# Mutating a nanobody against a HicB-family protein

The target is a HicB-family protein from Ruminococcus, annotated as a predicted nuclease of the RNase H fold. The sequence used may be one domain of it.

Target: MAKYAYPAIFKAEKSGYSVSFPDISGCFTQGDTLEEAKDNSKDALCLMLYDIEEKGEAIPEVSKLKEIQAKCKDIACIINCDTSEYRSHFKKLGLH

Starting nanobody: EVQLVESGGGLVQAGGSLRLSCVASGITSGLLYMAWYRQPPGNERDWVATIGIRRISYADSVKGRFTVSRDNAKNTLYLQMNSLEPEDTATYYCWDLLHQIWGQGTLVTVSS

Here is the predicted structure of the unmutated complex.
């Protein structure tokens, strides 16, 4: 079980922020504030990486934050994820 | 082969309540990270609420009026909508992050 860090792009919208991960296809979420969007993105990232771990697929390469930020005017920052911590929450949902 | 089907939409007067359901089929993992979106007529799709493993979050416009919940035994996601306003008129969609799929939507119309 591993700790990960991936860059995320936070695009300001009329009502909050939308978040995407350049290195994780289809991984997106939203939040009403930047802080909420960061928290939601941690969950989204962890779930996608957990799924990759469970399938035994290759972990995506991580783009450099500076390169991502150079390509867009949106806020870019690193989101950290610990899949071992995230797995403990599955038991609370009754997942066996 | 995963499918999401929303239901529970309809016509309601302002101040009223509705409960939407989103039934998932073909899922064995449970409903891990789900969201509700809505698309007002002639407008873009807006985020409403997200229910993940650790947390639940709401768009500011619906906080205190809408409640999202899930029942993993029935593979069903719910949206309880109270104190409805005409501005809540939209087609409501559920989204599953893990399977990257949308439902087909259920129309909610709030009359003044």

Residues are numbered sequentially along each chain, not by an antibody scheme. All structures and outcomes here are computed predictions that no experiment has verified.

The starting nanobody lies across a target helix running through Asp39, Asn40, Asp43 and Leu47. Its CDR1 residues Leu32 and Tyr33 rest on this helix, while Arg54 and Arg55 in CDR2 form salt bridges with the aspartates. The binder's Ile53 meets a second helix at the target's Tyr86, His89, Phe90 and Leu93. In CDR3, Leu97 touches the target's Ala44 and Met48, and framework Trp47 lies against the target's Gln30 to Asp32.

Each variant is built on, and compared with, the working design: the best one found up to that point.

## Serine 29 to arginine

The binder's Ser29, in CDR1, only grazes the target's Leu95. Mutating it to arginine likely leaves complex formation about unaffected. Arg29 gains a hydrogen bond to the target's Tyr50 and a salt bridge with Glu54, but exposed polar contacts may barely repay the cost of displacing water. The working design stays unchanged.

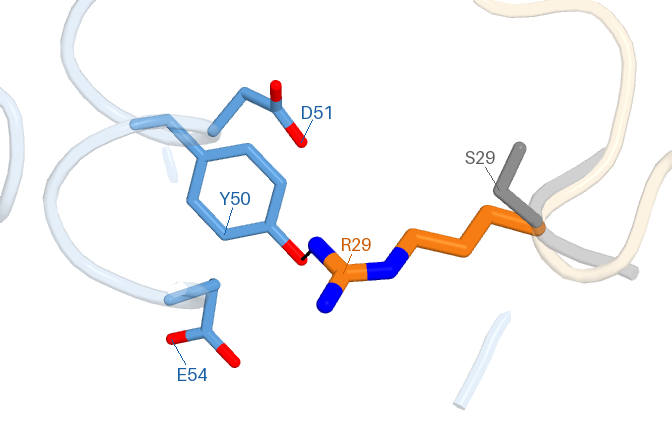
Serine 29 to arginine near the target's Tyr50, Asp51 and Glu54, with the old side chain gray, the new one orange and target residues blue. The close-ups each come from a single predicted structure, whose polar contacts are dashed; the text follows the consensus of the predictions, so the two can differ.

## Serine 29 to arginine, leucine 32 to phenylalanine

Arginine again replaces Ser29, and phenylalanine replaces Leu32, which packs against the target's Leu47 and Leu95. After these mutations, the predicted affinity is higher. Phe32 keeps both leucine contacts and reaches the target's Tyr50 and Phe90, while Arg29 bonds with Tyr50, Asp51 and the backbone of His96. Since arginine alone made little difference, the gain probably comes from the ring filling a hydrophobic hollow. Both mutations enter the working design.

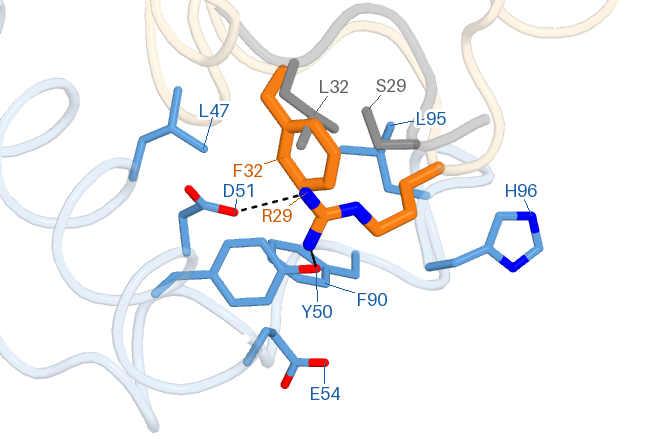
Leucine 32 to phenylalanine and serine 29 to arginine, with the target's Leu47, Tyr50, Asp51, Phe90, Leu95 and His96.

## Isoleucine 53 to asparagine, leucine 98 to phenylalanine

Asparagine replaces Ile53, which sits against the target's Tyr86, His89 and Leu93, and phenylalanine replaces Leu98, a CDR3 residue touching Leu47 and Asp51. When the pair is modeled, the complex is greatly destabilized, and no reliable binding arrangement emerges. A polar amide on a hydrophobic patch could be responsible, as could crowding by the ring. Neither is kept.

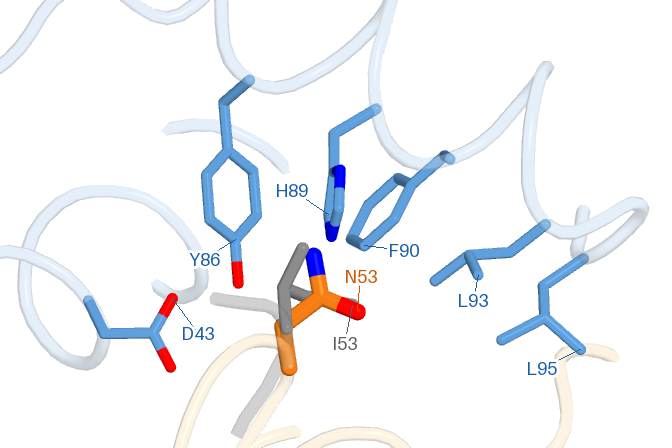
Isoleucine 53 to asparagine, with the target's Tyr86, His89, Phe90 and Leu93.

## Arginine 29 to serine, phenylalanine 32 to alanine

Arg29, bonded to the target's Tyr50, Asp51 and His96, reverts to serine, and Phe32, nestled among Leu47, Tyr50, Phe90 and Leu95, becomes alanine. In this variant, the predicted bond with the target is weaker than in the working design. Ser29 hardly makes contact, and Ala32 reaches only the leucines, presumably leaving the hollow underfilled. The variant is set aside.

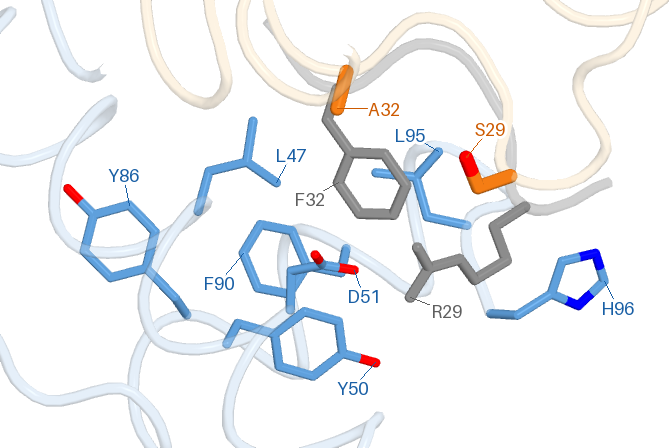
Phenylalanine 32 to alanine and arginine 29 to serine, with the target's Leu47, Tyr50, Asp51, Phe90 and Leu95.

## Leucine 97 to isoleucine

The binder's Leu97 packs against the target's Ala44, Leu47 and Met48. Grafting isoleucine onto this position is predicted to loosen the grip drastically, leaving no trustworthy pose to inspect. The two residues are equal in size, so shape is the likely issue: isoleucine branches closer to the backbone. Leu97 stays.

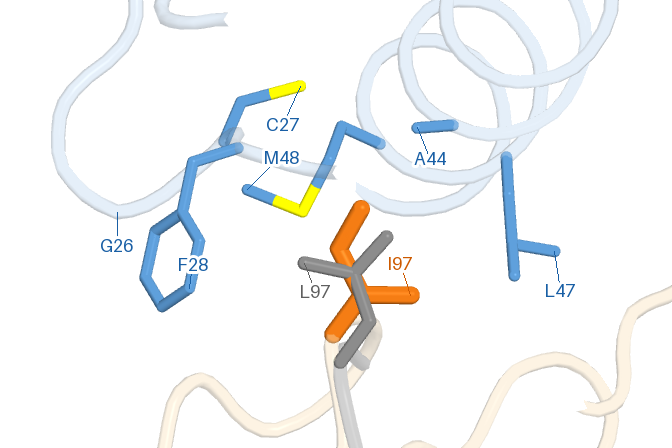
Leucine 97 to isoleucine, with the target's Phe28, Ala44, Leu47 and Met48.

## Threonine 28 to tyrosine, phenylalanine 32 to aspartate

Thr28, which brushes the target's His96, becomes tyrosine, and Phe32 in the hollow becomes aspartate. With these mutations, computed binding comes out far weaker. Tyr28 finds no lasting contact, and Asp32 lies among the target's Leu47, Leu93 and Leu95, without the ring's contacts to Tyr50 and Phe90. A charge among leucines is probably costly, although its effect is not isolated. Both are discarded.

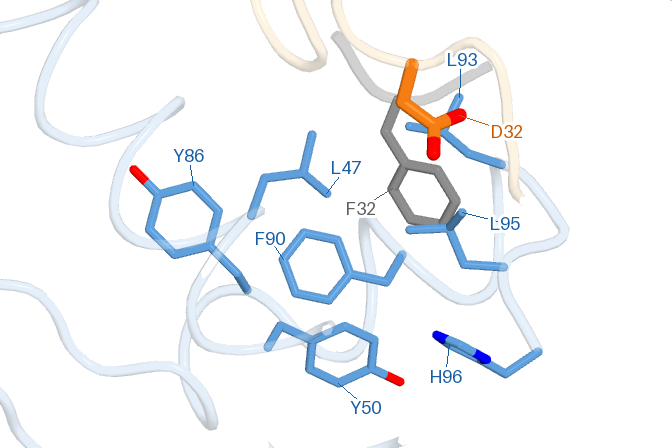
Phenylalanine 32 to aspartate, with the target's Leu47, Tyr50, Phe90, Leu93 and Leu95.

## Arginine 29 to asparagine, arginine 54 to lysine

Asparagine replaces Arg29, the partner of the target's Tyr50, Asp51 and His96. Lysine replaces Arg54, which bonds with the target's Asp43 and the backbone of Asp39. Together they likely disfavor complex formation strongly. Asn29 merely skims the target's Leu95, and Lys54 touches Asp43 and His89 without a salt bridge. Losing polar bonds at both sites with nothing in return may explain the drop. The arginines remain.

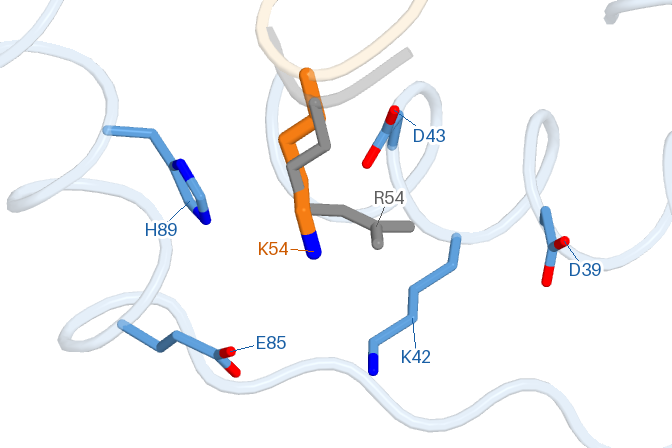
Arginine 54 to lysine, with the target's Asp39, Asp43 and His89.

## Glycine 30 to lysine, isoleucine 53 to aspartate

Gly30, in faint contact with the target's Leu95, becomes lysine, and Ile53, against Tyr86, His89 and Leu93, becomes aspartate. After these mutations, the modeled affinity is much lower. Lys30 bonds to the backbone of the target's Leu95 and Asp53 to His89, but Asp53 also sits near the negative Asp43. Repulsion and lost hydrophobic packing plausibly outweigh the new bonds, though the lysine may contribute. Neither is retained.

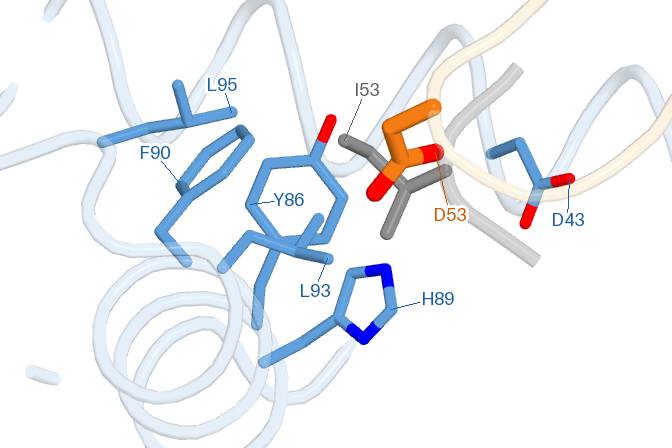
Isoleucine 53 to aspartate, with the target's Asp43, Tyr86, His89 and Leu93.

## Arginine 54 to phenylalanine

The binder's Arg54 forms a salt bridge with the target's Asp43 and leans on His89. When phenylalanine is modeled here, the complex is stabilized. The ring settles between the two target helices, against Lys42, Asp43, Cys46, Glu85, Tyr86 and His89, and the binder's backbone at 53 and 55 gains hydrogen bonds to Asp43. Filling this groove appears to be worth more than the salt bridge. Phe54 joins the working design.

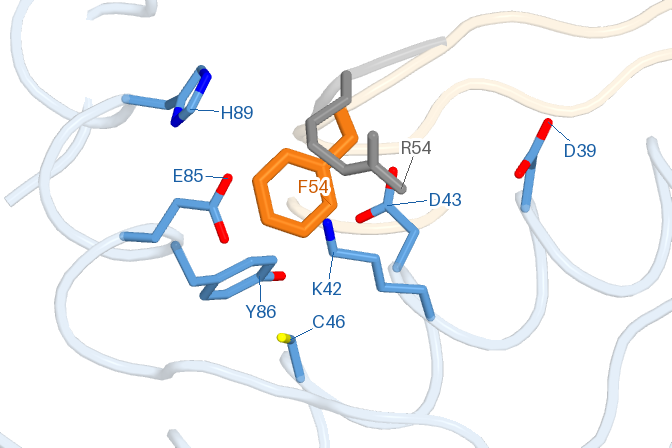
Arginine 54 to phenylalanine, with the target's Lys42, Asp43, Cys46, Glu85, Tyr86 and His89.

## Phenylalanine 32 to arginine, glutamine 100 to threonine

Phe32, which now also touches the target's Tyr86, becomes arginine. Gln100 in CDR3, hydrogen-bonded to the backbone of the target's Gly26, becomes threonine. In this variant, the bond with the target is expected to be far weaker. Arg32 keeps most of the ring's neighbors but puts a charge among them, and the shorter Thr100 loses the hydrogen bond. Either could account for the result, and both are dropped.

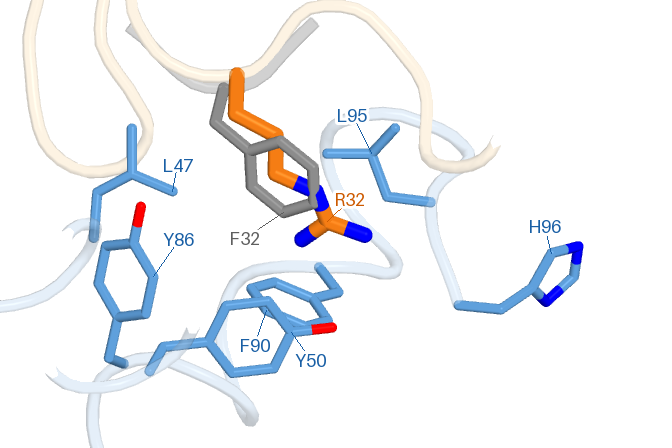
Phenylalanine 32 to arginine, with the target's Leu47, Tyr50, Tyr86, Phe90 and Leu95.

## Phenylalanine 32 to isoleucine

Phe32 contacts the target's Leu47 and Leu95 and the rings of Tyr50, Tyr86 and Phe90. Grafting isoleucine onto this position greatly loosens the modeled grip. Ile32 touches only the leucines, and the binder's Phe54 also loses some packing. Hydrophobicity alone seems insufficient here, and the reach and flat shape of a ring probably matter. Phe32 stays.

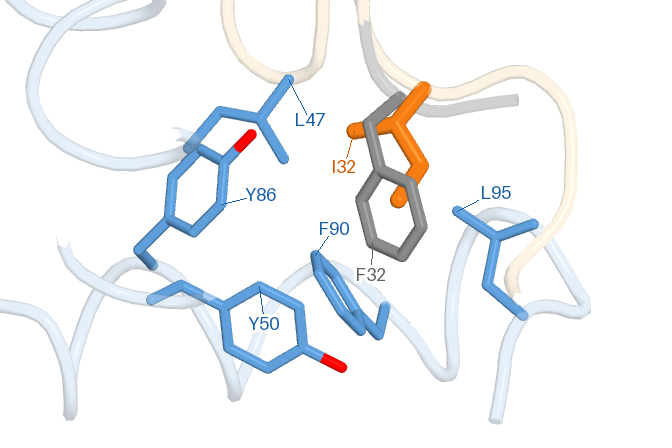
Phenylalanine 32 to isoleucine, with the target's Leu47, Tyr50, Tyr86, Phe90 and Leu95.

## Serine 57 to threonine, alanine 59 to arginine

In CDR2, Ser57, hydrogen-bonded to the target's Asn40, becomes threonine, and Ala59, just touching Asp32, becomes arginine. With this pair, predicted binding comes out about equal to the working design. Thr57 preserves the bond, while Arg59 bonds to the target's Ser15 and rests on Asp32. These additions at the rim apparently offer little and are not carried forward.

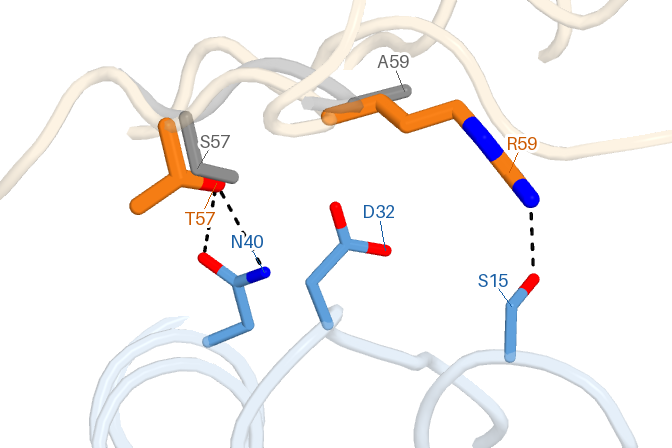
Serine 57 to threonine and alanine 59 to arginine, with the target's Ser15, Asp32 and Asn40.

## Phenylalanine 54 to aspartate

Phe54 occupies the groove beside the target's Asp43, Cys46 and Tyr86. Mutating it to aspartate likely disfavors complex formation. Asp54 bonds to the target's His89 but gives up most of the groove, and the binder's neighboring backbone loses its bonds to Asp43. Lost packing and a negative charge near Asp43 are the probable causes. Phe54 remains.

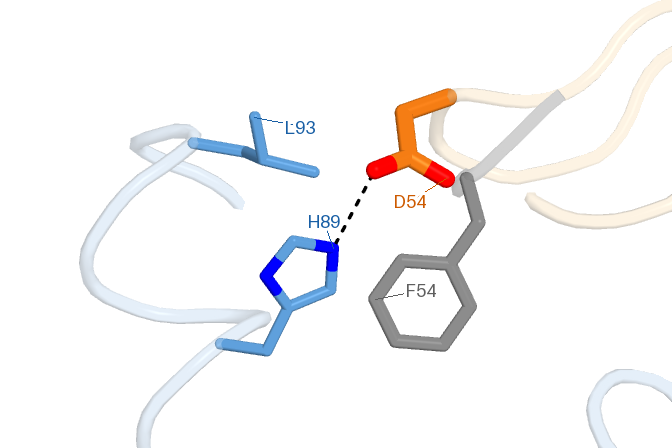
Phenylalanine 54 to aspartate near the target's His89 and Leu93, with the old binder laid onto the new pose.

## Isoleucine 53 to phenylalanine, glutamine 100 to asparagine

Ile53, against the target's Tyr86, His89, Phe90 and Leu93, becomes phenylalanine, and Gln100, bonded to Gly26, becomes asparagine. After these mutations, the computed affinity is far lower. Phe53 adds contact with the target's Leu95, but the backbone at 53 and 54 lets go of Asp43, and Asn100 barely reaches Gly26. The ring may push CDR2 out of place, though the shortened amide could share the blame. Neither is kept.

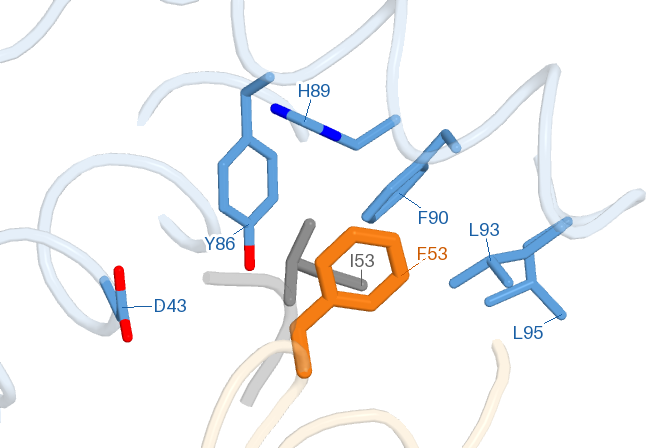
Isoleucine 53 to phenylalanine, with the target's Asp43, Tyr86, His89, Phe90, Leu93 and Leu95.

## Glycine 52 to alanine

Gly52, in CDR2, makes only glancing contact with the target's Asp43. When alanine is modeled here, the complex is severely destabilized. Its own contact is unchanged and explains little, but the binder's Phe32 slips from the target's Tyr50 and Phe90. The loop may need glycine's small size or backbone freedom. Gly52 is retained.

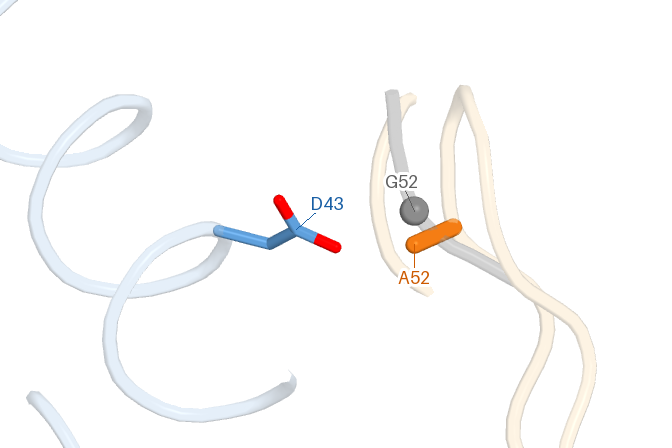
Glycine 52 to alanine, beside the target's Asp43.

## Phenylalanine 54 to leucine

Leucine replaces Phe54 in the groove lined by the target's Lys42, Asp43, Cys46, Glu85, Tyr86 and His89. In this variant, the predicted bond is about as strong as in the working design. Leu54 misses Cys46 and Glu85 but keeps the other contacts, suggesting that the groove needs nonpolar bulk more than aromaticity. The working design keeps Phe54.

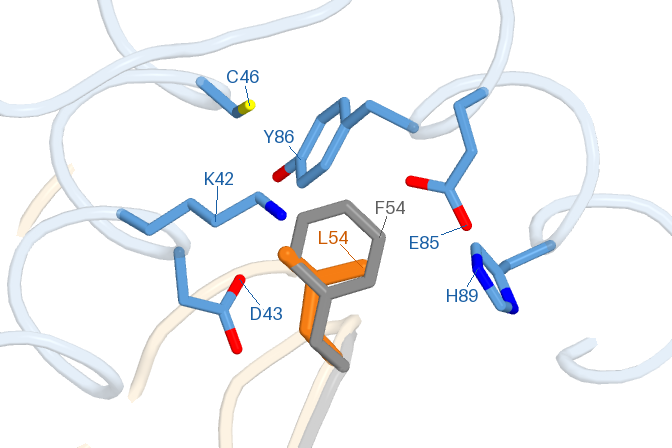
Phenylalanine 54 to leucine, with the target's Lys42, Asp43, Cys46, Glu85, Tyr86 and His89.

## Tyrosine 33 to asparagine, arginine 55 to threonine

Tyr33, which bonds to the target's Thr29 and covers Asp43 and Ala44, becomes asparagine. Arg55, which pairs with the target's Asp39 and bonds to Asn40 and Asp43, becomes threonine. Grafting both onto the working design improves its predicted grip. Asn33 hardly touches the target, while Thr55 gives up the salt bridge, keeps the bond to Asn40 and adds a side-chain bond to Asp43. Smaller residues may let the loops seat more snugly, but neither can be credited alone. Both are carried forward.

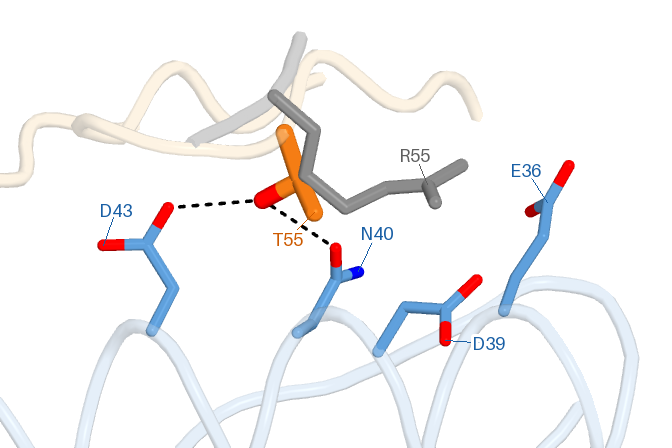
Arginine 55 to threonine, with the target's Asp39, Asn40 and Asp43.

## Leucine 97 to phenylalanine

Leu97 now rests on the target's Ala44 and Leu47. With phenylalanine here, modeled binding comes out weaker. The ring only skims the target's Phe28, Leu47 and Met48, and no longer packs on Ala44. Together with the isoleucine result, this suggests a site that fits leucine's particular shape. Leu97 stays.

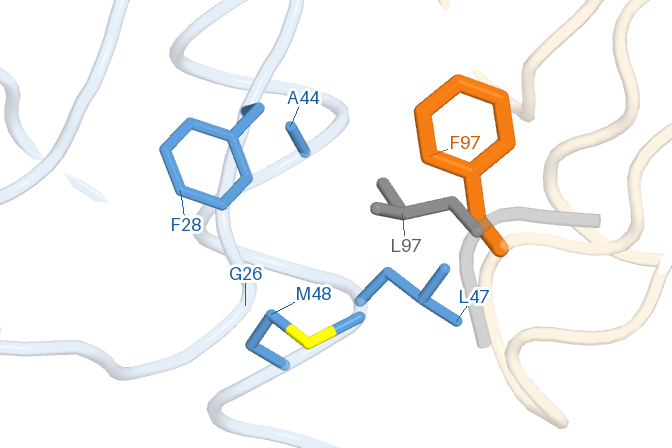
Leucine 97 to phenylalanine, with the target's Phe28, Ala44, Leu47 and Met48.

## Isoleucine 53 to valine, threonine 55 to isoleucine

Ile53, against the target's Tyr86, His89, Leu93 and Leu95, becomes valine, and Thr55, bonded to Asn40 and Asp43, becomes isoleucine. The pair likely leaves complex formation about unaffected. Val53 trades the leucines for the target's Phe90, and Ile55 replaces side-chain hydrogen bonds with packing. Both keep their backbone bonds to Asp43, which may be what matters more. Neither is adopted.

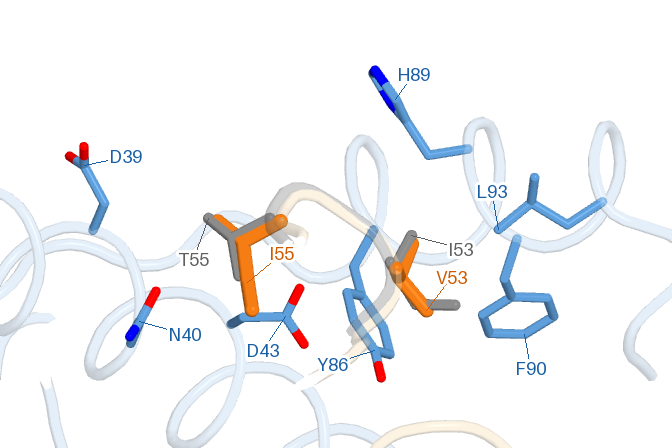
Isoleucine 53 to valine and threonine 55 to isoleucine, with the target's Asp39, Asn40, Asp43, Tyr86, His89 and Phe90.

## What this target wants from a binder

The best design carries Arg29, Phe32, Asn33, Phe54 and Thr55. It is predicted to bind far better than the start, with a confidently modeled interface.

Final nanobody: EVQLVESGGGLVQAGGSLRLSCVASGITRGLFNMAWYRQPPGNERDWVATIGIFTISYADSVKGRFTVSRDNAKNTLYLQMNSLEPEDTATYYCWDLLHQIWGQGTLVTVSS

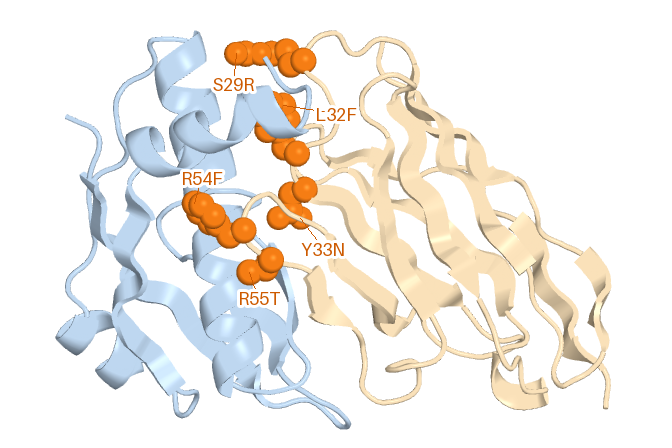
The final complex, with the target pale blue, the binder pale orange and side chains that differ from the start as orange spheres.

The predictions favor well-fitted hydrophobic side chains at the center of the interface. Binder position 32 does best with phenylalanine, among the target's Leu47, Tyr50, Tyr86, Phe90 and Leu95. Position 54 takes phenylalanine or leucine in the groove between the helices, and position 97 prefers leucine against Ala44 and Leu47. Position 53 appears to suit isoleucine or valine, although it was only mutated in pairs.

Around this core, the models favor a CDR2 that keeps Gly52 and presents its backbone at 53 to 55 to the target's Asp43. Threonine at 55 with asparagine at 33 suits this arrangement. Gln100 is worth keeping for its reach to the target's Gly26, though its role was never isolated.

The predictions argue against charges at 32, aspartate near the target's Asp43, polar or aromatic residues at 53, and reshaping 52 or 97. Added polar contacts at the rim bring little by themselves, and even a salt bridge can be worth trading for a side chain that fills a groove.